# Antibody variants against a P27 family phage terminase small subunit

The binder, an antibody Fv, covered a lysine- and arginine-rich loop near the target's N terminus and adjoining helical surfaces bearing charged, aromatic and aliphatic side chains. The target was a putative P27 family phage terminase small subunit from Bacillales.

Target sequence: MAHEYKPKNIRKKAAKDVFYTLANELEKVNKLNDKTYLIINNFALLEQIKLDLIDDIRARGVVELFKNGSQEMMRDNKSVDKVMNTIERQRRLLAELRLTPASEREIVGMVATVEESDEFEKY

Starting design: VH: QVQLVQSGAEVKKPGASVKVSCKGSGYTFKDLNIHWVRQAPGQRLEWIGEIDPKMRTTYYNQKFKGRVTLTVDISASTAYMELSSLRSEDTAVYYCARDSDTGSFNNGIGVWGQGTLVTVSS VL: DVVMTQSPLSLPVTPGEPASISCRSSQSVLLLGFYTFLNWYLQKPGQSPQLLIYGASNRFSGVPDRFSGSGSGTDFTLKISRVEAEDVGVYYCMQDRFIPETFGQGTKVEIK

Computed backbone of the complex, before any changes:
Amino acid sequence: MAHEYKPKNIRKKAAKDVFYTLANELEKVNKLNDKTYLIINNFALLEQIKLDLIDDIRARGVVELFKNGSQEMMRDNKSVDKVMNTIERQRRLLAELRLTPASEREIVGMVATVEESDEFEKY
Amino acid sequence: QVQLVQSGAEVKKPGASVKVSCKGSGYTFKDLNIHWVRQAPGQRLEWIGEIDPKMRTTYYNQKFKGRVTLTVDISASTAYMELSSLRSEDTAVYYCARDSDTGSFNNGIGVWGQGTLVTVSS
Amino acid sequence: DVVMTQSPLSLPVTPGEPASISCRSSQSVLLLGFYTFLNWYLQKPGQSPQLLIYGASNRFSGVPDRFSGSGSGTDFTLKISRVEAEDVGVYYCMQDRFIPETFGQGTKVEIK
């Protein structure tokens, strides 16, 4: 049954939305199976992590004051690099979906919306 | 303390409907799925269905197709199971239960309500 | 539906001795070789079921280490290394890989 695939270890509504959207698109093209299930669940988990990191960036900004002994300097918020890493890992998972006989154009369109960089720039 | 507290026992006639409530406390109600499971006297446990309170996504055992409806009221931290067109073989204890919060992909059903006896007799 | 078959259905035990319960599924509950969707429950007399083991071998929080689970794909075993009086009740295996999720017949463990 197509509905045996439930999101696991995902709490945020936005991340659950991503899971169900990807599952529905894969189901439409008969590509929802055990392998693609694990891929979209991992994608949704990364989405949840990314959202948490973006929340940190919103709270602390993209640079932070760093003290090393008597010196002070401005340094990058480490969450910025982690968001970039998470986006790249999501891109790799999307590529794995495209390597199956899935409907590439529909999946890429959805992931591109999720990966939109406006959240970075709103700082 | 995580608890699921169910509504009281019900006596119904064949053809009627019953709606059992399940109030969760001690955790964020919308974060974890609620299952419904029944046990007829002397019989094994039988899974009825499951609801994701946050997304309102439902999963049903086909055996109950068209007769069962699962809903939630998040503001009341309460899940509901309604079973219609009752028959004598629907006489059972009905349990609500919550997904385990283990972090594991394969985590089972971890917290159970006290059960609600539904008796269907003429 | 996945049929879960337990053996034995009745298991009289002497306190302090080991006990073993078998469960067999009509199809594999192992997802891609990584995750086993097999759980064990105990229903003590007059009580609701309680989770003992999830994922075939993981003890749920608060479950004594005398309980252990093992198995693969379709064949599973629950072991109690030293049965105590509080362990009496009906033990159920349950699969949650496929909808509907399904339980075994139960194994009644009682003191002889």

All structures, and all verdicts on whether a change helped, hurt or preserved binding, were computed rather than measured. Numbering is sequential along each chain and follows no antibody scheme. Binder residues are marked heavy or light, and the working design is the best one up to a given round.

## 1. Heavy D52L and Y59H

In simulations, the variant with heavy D52L and Y59H was predicted to bind far less favorably than the starting design. Heavy Asp52 had formed a salt bridge with target Lys16, while heavy Tyr59 had rested against target Lys6 and hydrogen-bonded to target Tyr20. The variant could not be placed reliably, and the two effects could not be separated.

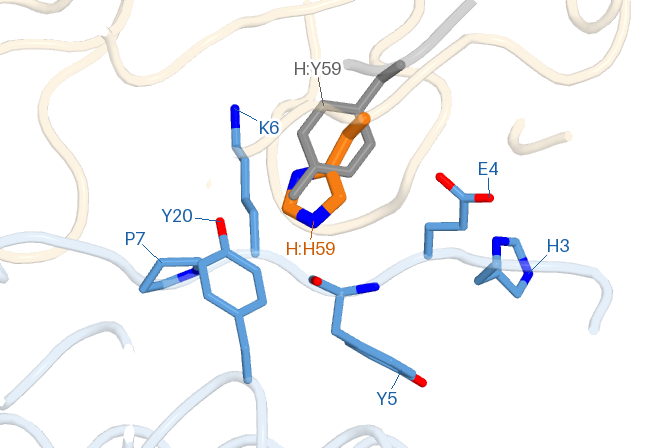
Heavy Y59H, with the old side chain gray, the new one orange, and target residues including Lys6 and Tyr20 blue. The close-ups each come from a single predicted structure, whose polar contacts are dashed; the description keeps to bonds found in a majority of the models.

## 2. Heavy M55W and D101E

With heavy M55W and D101E included, the binder was predicted to fall far short of the working design. Heavy Met55 had lain across target Lys13, Lys16, Asp17 and Tyr20, and heavy Asp101 had paired with target Arg11. A rigid indole may have crowded the helix, or the longer acid may have misaligned the salt bridge, but no dependable structure emerged.

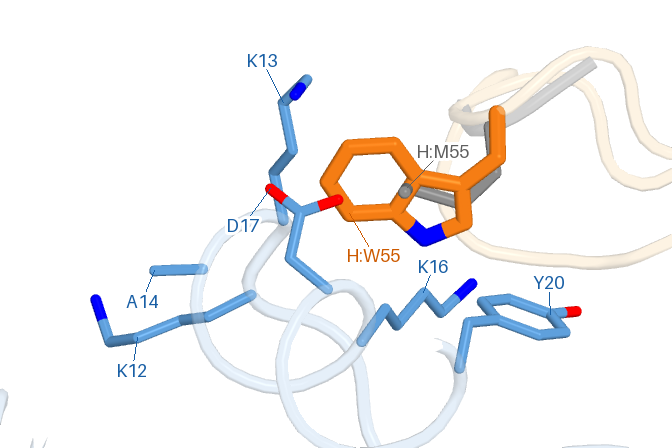
Heavy M55W near target Lys13, Lys16, Asp17 and Tyr20.

## 3. Heavy Y59D

Carrying heavy Y59D, the modelled complex appeared far less stable than that of the working design. Its geometry was uncertain, but aspartate probably lacked both the ring surface to support target Lys6 and the reach to bond with target Tyr20. A negative charge near the lysine did not seem to compensate.

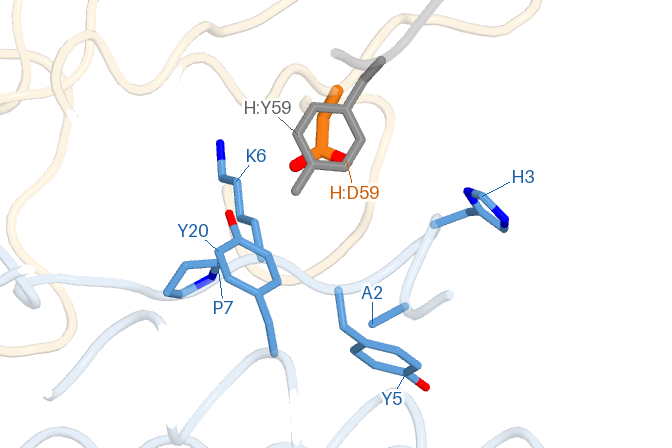
Heavy Y59D near target Tyr5, Lys6 and Tyr20.

## 4. Heavy K54Y and M55K

After heavy K54Y and M55K, predicted binding deteriorated sharply. Heavy Lys54 had touched target Lys13 and hydrogen-bonded to the backbone of target Arg11. The new contacts were unresolved, although a lysine replacing heavy Met55 could have been repelled by target Lys13 and Lys16.

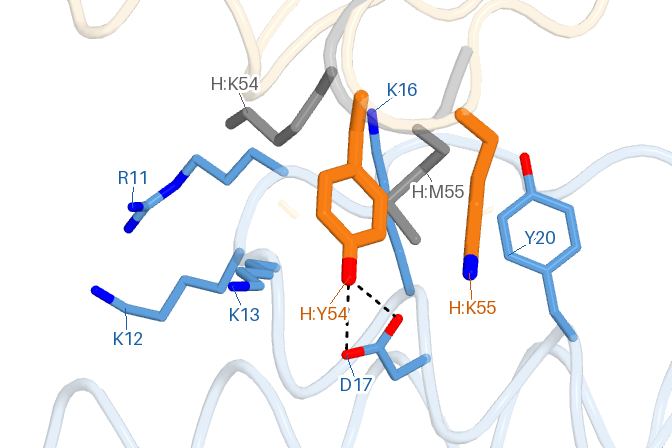
Heavy K54Y and M55K near target Arg11, Lys13, Lys16 and Tyr20.

## 5. Heavy D31I

Put simply, heavy D31I made the modelled binder stick less tightly. Heavy Asp31, in CDR-H1, had sat against target Arg11 and formed a salt bridge with it. Isoleucine cannot pair with a charge, which likely explained the decline, though the variant's placement was unclear.

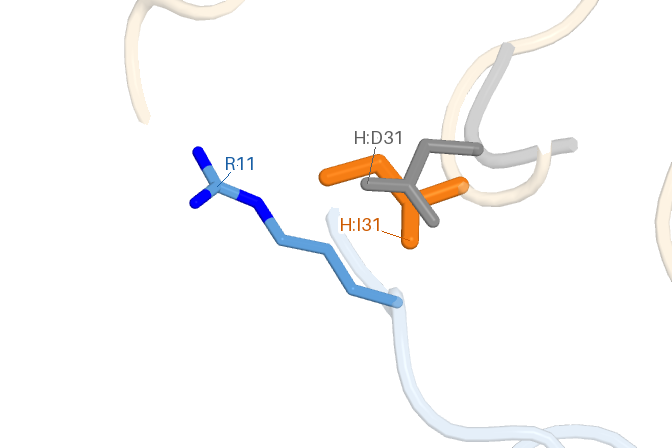
Heavy D31I beside target Arg11.

## 6. Heavy K54L

In simulations, the heavy K54L variant was predicted to bind more favorably than the working design and replaced it. Leucine kept the contact with target Lys13 but gave up the hydrogen bond to the backbone of target Arg11. Removing a positive charge from this basic neighborhood was plausibly worth more than that bond.

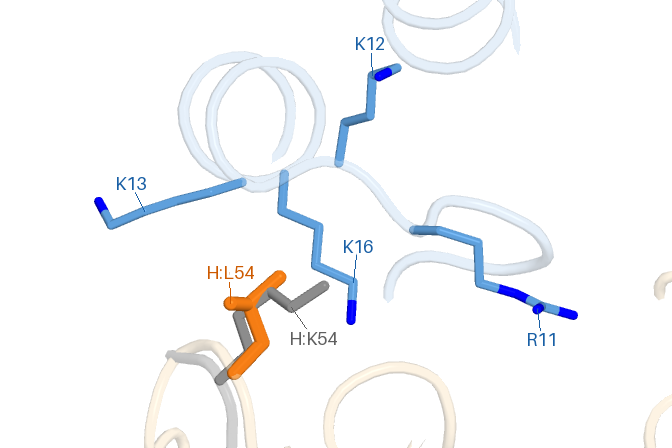
Heavy K54L near target Arg11, Lys13 and Lys16.

## 7. Heavy K30T and light L32N

With heavy K30T and light L32N included, the binder was expected to outbind the working design, and both were carried forward. Heavy Lys30 had grazed target Arg11, whereas threonine grazed target Lys16. Light Asn32 retained leucine's contacts with target Asp34, Lys35 and Leu38 and added a hydrogen bond to the backbone of that aspartate. The bond, the reduced positive charge, or both may have helped.

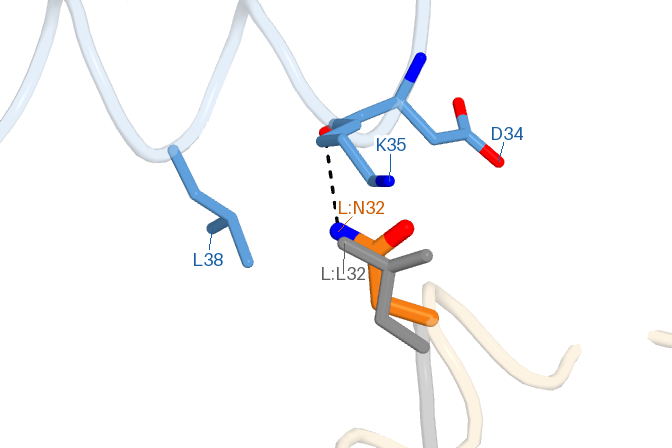
Light L32N beside target Asp34, Lys35 and Leu38.

## 8. Heavy D52Q and L54Y

Carrying heavy D52Q and L54Y, the computed complex appeared much less stable, with no trustworthy arrangement. Neutral glutamine could not reproduce the salt bridge to target Lys16, and tyrosine may have been too bulky where leucine had met target Lys13.

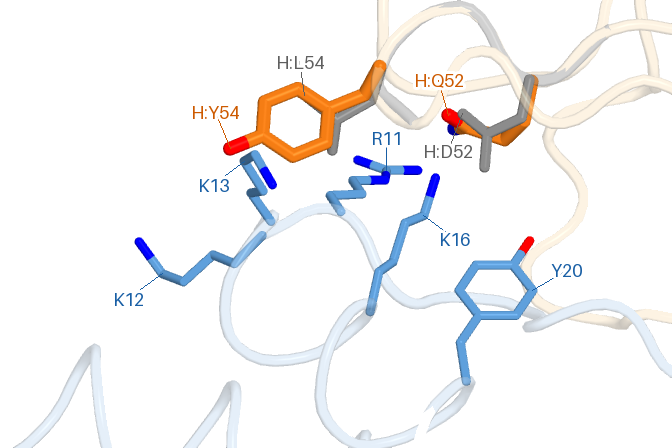
Heavy D52Q and L54Y near target Lys13, Lys16 and Tyr20.

## 9. Light N32L and I99R

After light N32L and I99R, predicted binding deteriorated. Light Leu32 stayed against the helix but lost the hydrogen bond to the backbone of target Asp34. Light Arg99 kept isoleucine's contact with target Glu4 and bonded to its backbone, while light Leu31 parted from target Tyr37. The losses apparently outweighed the new bond.

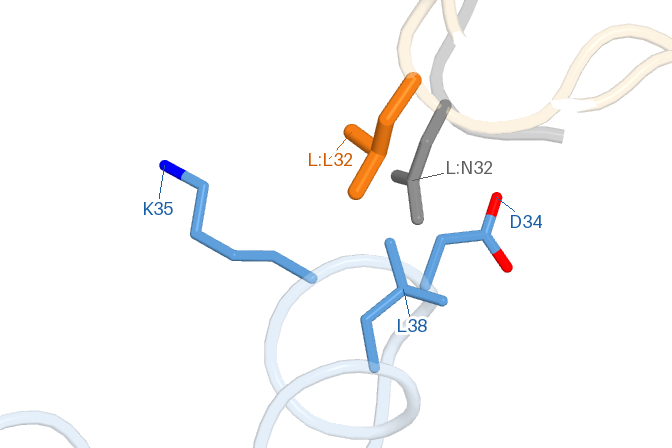
Light N32L beside target Asp34, Lys35 and Leu38.

## 10. Heavy S104G and light E101S

In short, heavy S104G and light E101S left the modelled binder sticking about as before, and neither was kept. Heavy Ser104 had only brushed target Asn9, whereas glycine hydrogen-bonded to it through its own backbone. Light Ser101 lost glutamate's salt bridge to target Lys6 and made no lasting contact. Either that bridge mattered little or the effects cancelled.

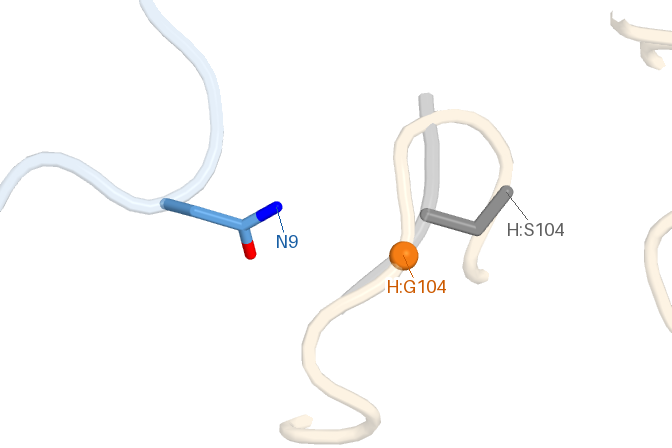
Heavy S104G beside target Asn9.

## 11. Light F34E and E101Y

In simulations, the variant with light F34E and E101Y was predicted to bind more favorably and became the working design. Light Phe34 had made no consistent contact, and glutamate only skimmed target Leu38. Light Tyr101 replaced the salt bridge to target Lys6 with a hydrogen bond.

Elsewhere, heavy Tyr59 lost a contact with target Glu4, and light Asn32 now bonded to target Asp34 through its own backbone instead of the target's. These contacts did not clearly explain the gain.

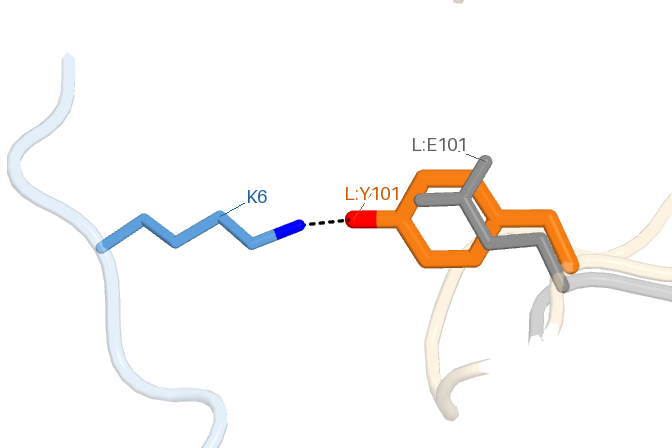
Light E101Y beside target Lys6.

## 12. Light I99M

With light I99M included, the binder was predicted to track the working design closely, and the change was not adopted. Isoleucine had leaned on target Glu4, whereas methionine leaned on target Lys6, seemingly an even trade along the same loop.

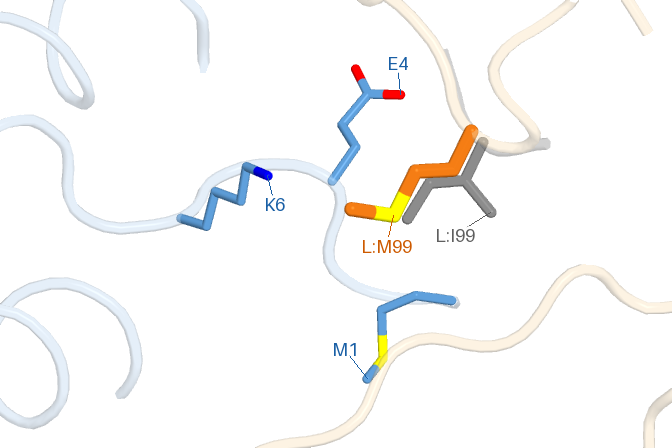
Light I99M near target Met1, Glu4 and Lys6.

## 13. Heavy D52I and Y59R

Carrying heavy D52I and Y59R, the modelled complex appeared far less stable, and its contacts could not be assigned. Isoleucine removed the acid that had paired with target Lys16, and arginine put a positive charge where a ring had met target Lys6. Both probably suited this basic surface poorly.

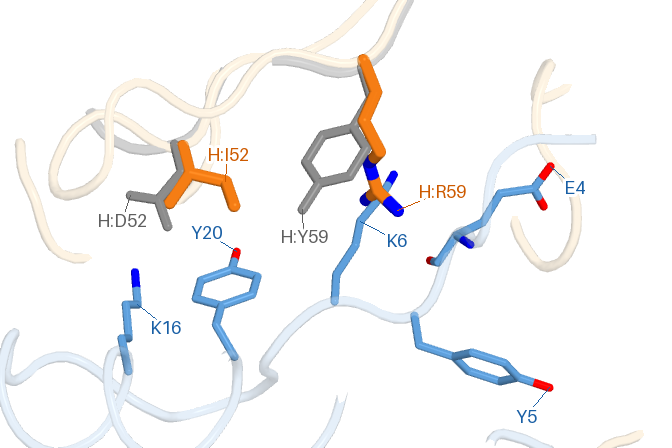
Heavy D52I and Y59R near target Lys6, Lys16 and Tyr20.

## 14. Light L31K and N32Y

After light L31K and N32Y, computed binding weakened. Light Lys31 formed a salt bridge with target Asp34 but gave up leucine's contacts with target Tyr37 and Leu38. Light Tyr32 lay against these residues without asparagine's backbone hydrogen bond.

Light Arg97 lost its own bridge to target Asp34, suggesting that the lysine merely displaced it. Heavy Phe105 also left target Asn41, and light Tyr35 left target Leu38. New hydrogen bonds from heavy Ser104 and Asn107 to target Lys8, and contact between heavy Met55 and target Asp17, apparently did not make up the difference.

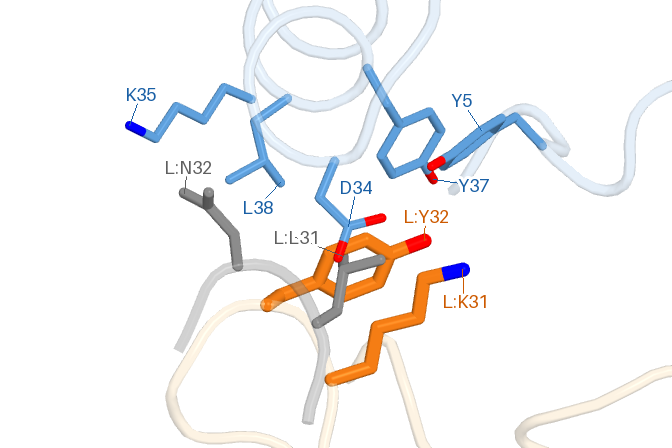
Light L31K and N32Y near target Asp34, Tyr37 and Leu38.

## 15. Heavy D31W and light N32R

Put simply, heavy D31W and light N32R were predicted to make the binder stick far less tightly. Tryptophan removed the charge partner of target Arg11, and arginine, replacing a small residue bonded to target Asp34, may have been repelled by target Lys35. No reliable structure was available to check either idea.

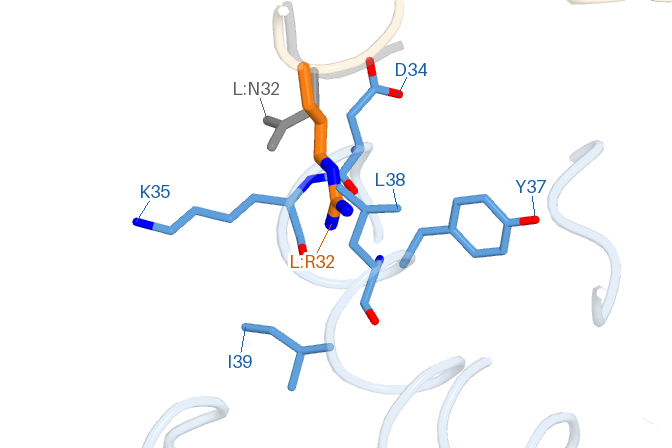
Light N32R near target Asp34, Lys35 and Leu38.

## 16. Light L31F

In simulations, the light L31F variant was predicted to bind less favorably than the working design. Phenylalanine kept leucine's contacts with target Asp34, Tyr37 and Leu38 and also reached target Tyr5. However, light Asn32 lost its backbone bond to target Asp34, and heavy Phe105 lost touch with target Asn41, so the larger ring may have shifted its neighbors.

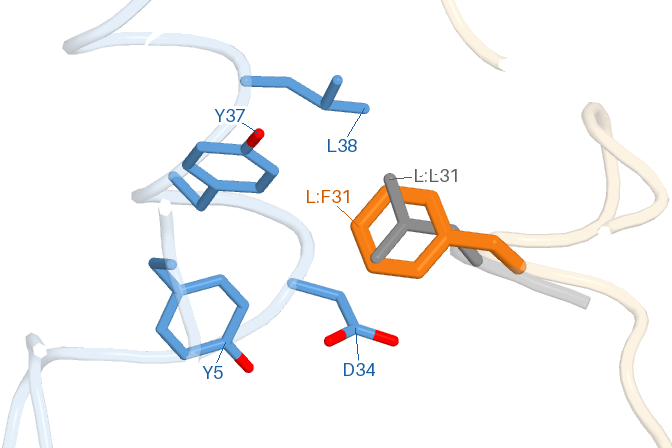
Light L31F near target Tyr5, Asp34, Tyr37 and Leu38.

## 17. Light N32L

With light N32L included, the binder was expected to underperform the working design. Leucine still met target Asp34 and Leu38 and added target Lys35, but its backbone did not hydrogen-bond to the aspartate. This isolated change supported a benefit from asparagine, perhaps through holding CDR-L1 in a shape that allowed the bond.

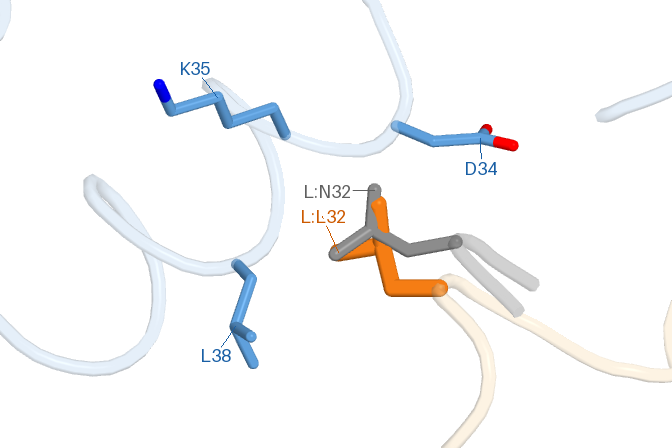
Light N32L with target Asp34, Lys35 and Leu38.

## The best design and the target's preferences

The best design came from round 11 and carried heavy K30T and K54L with light L32N, F34E and E101Y. Its predicted binding was far better than that of the start, and its interface was modelled with confidence.

Final design: VH: QVQLVQSGAEVKKPGASVKVSCKGSGYTFTDLNIHWVRQAPGQRLEWIGEIDPLMRTTYYNQKFKGRVTLTVDISASTAYMELSSLRSEDTAVYYCARDSDTGSFNNGIGVWGQGTLVTVSS VL: DVVMTQSPLSLPVTPGEPASISCRSSQSVLLNGEYTFLNWYLQKPGQSPQLLIYGASNRFSGVPDRFSGSGSGTDFTLKISRVEAEDVGVYYCMQDRFIPYTFGQGTKVEIK

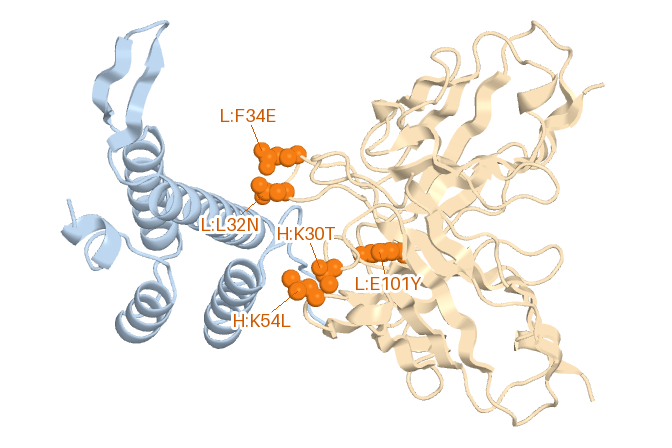
The whole final complex, with the target pale blue, the binder pale orange and side chains that differ from the start as orange spheres.

The predictions favored acids facing the target's basic residues: heavy Asp31 and Asp101 at Arg11, heavy Asp52 at Lys16, and heavy Glu50 at Lys6. Of these, only heavy Asp31 was tested alone, and heavy Glu50 was never varied. They also favored aromatic heavy Tyr59 against target Lys6 and Tyr20, with nonpolar heavy Leu54 and Met55 beside target Lys13.

On the helix from target Asp34 to Asn41, the preferred arrangement had aliphatic light Leu31 and small, polar light Asn32, supported by the unvaried heavy Phe105 and light Arg97. Light positions 99 and 101 appeared more tolerant. The predictions argued against removing the heavy-chain acids or the heavy Tyr59 ring, adding positive charge near target lysines, and putting bulky rings at heavy 54 and 55 or light 31 and 32, although much of that evidence came from paired changes.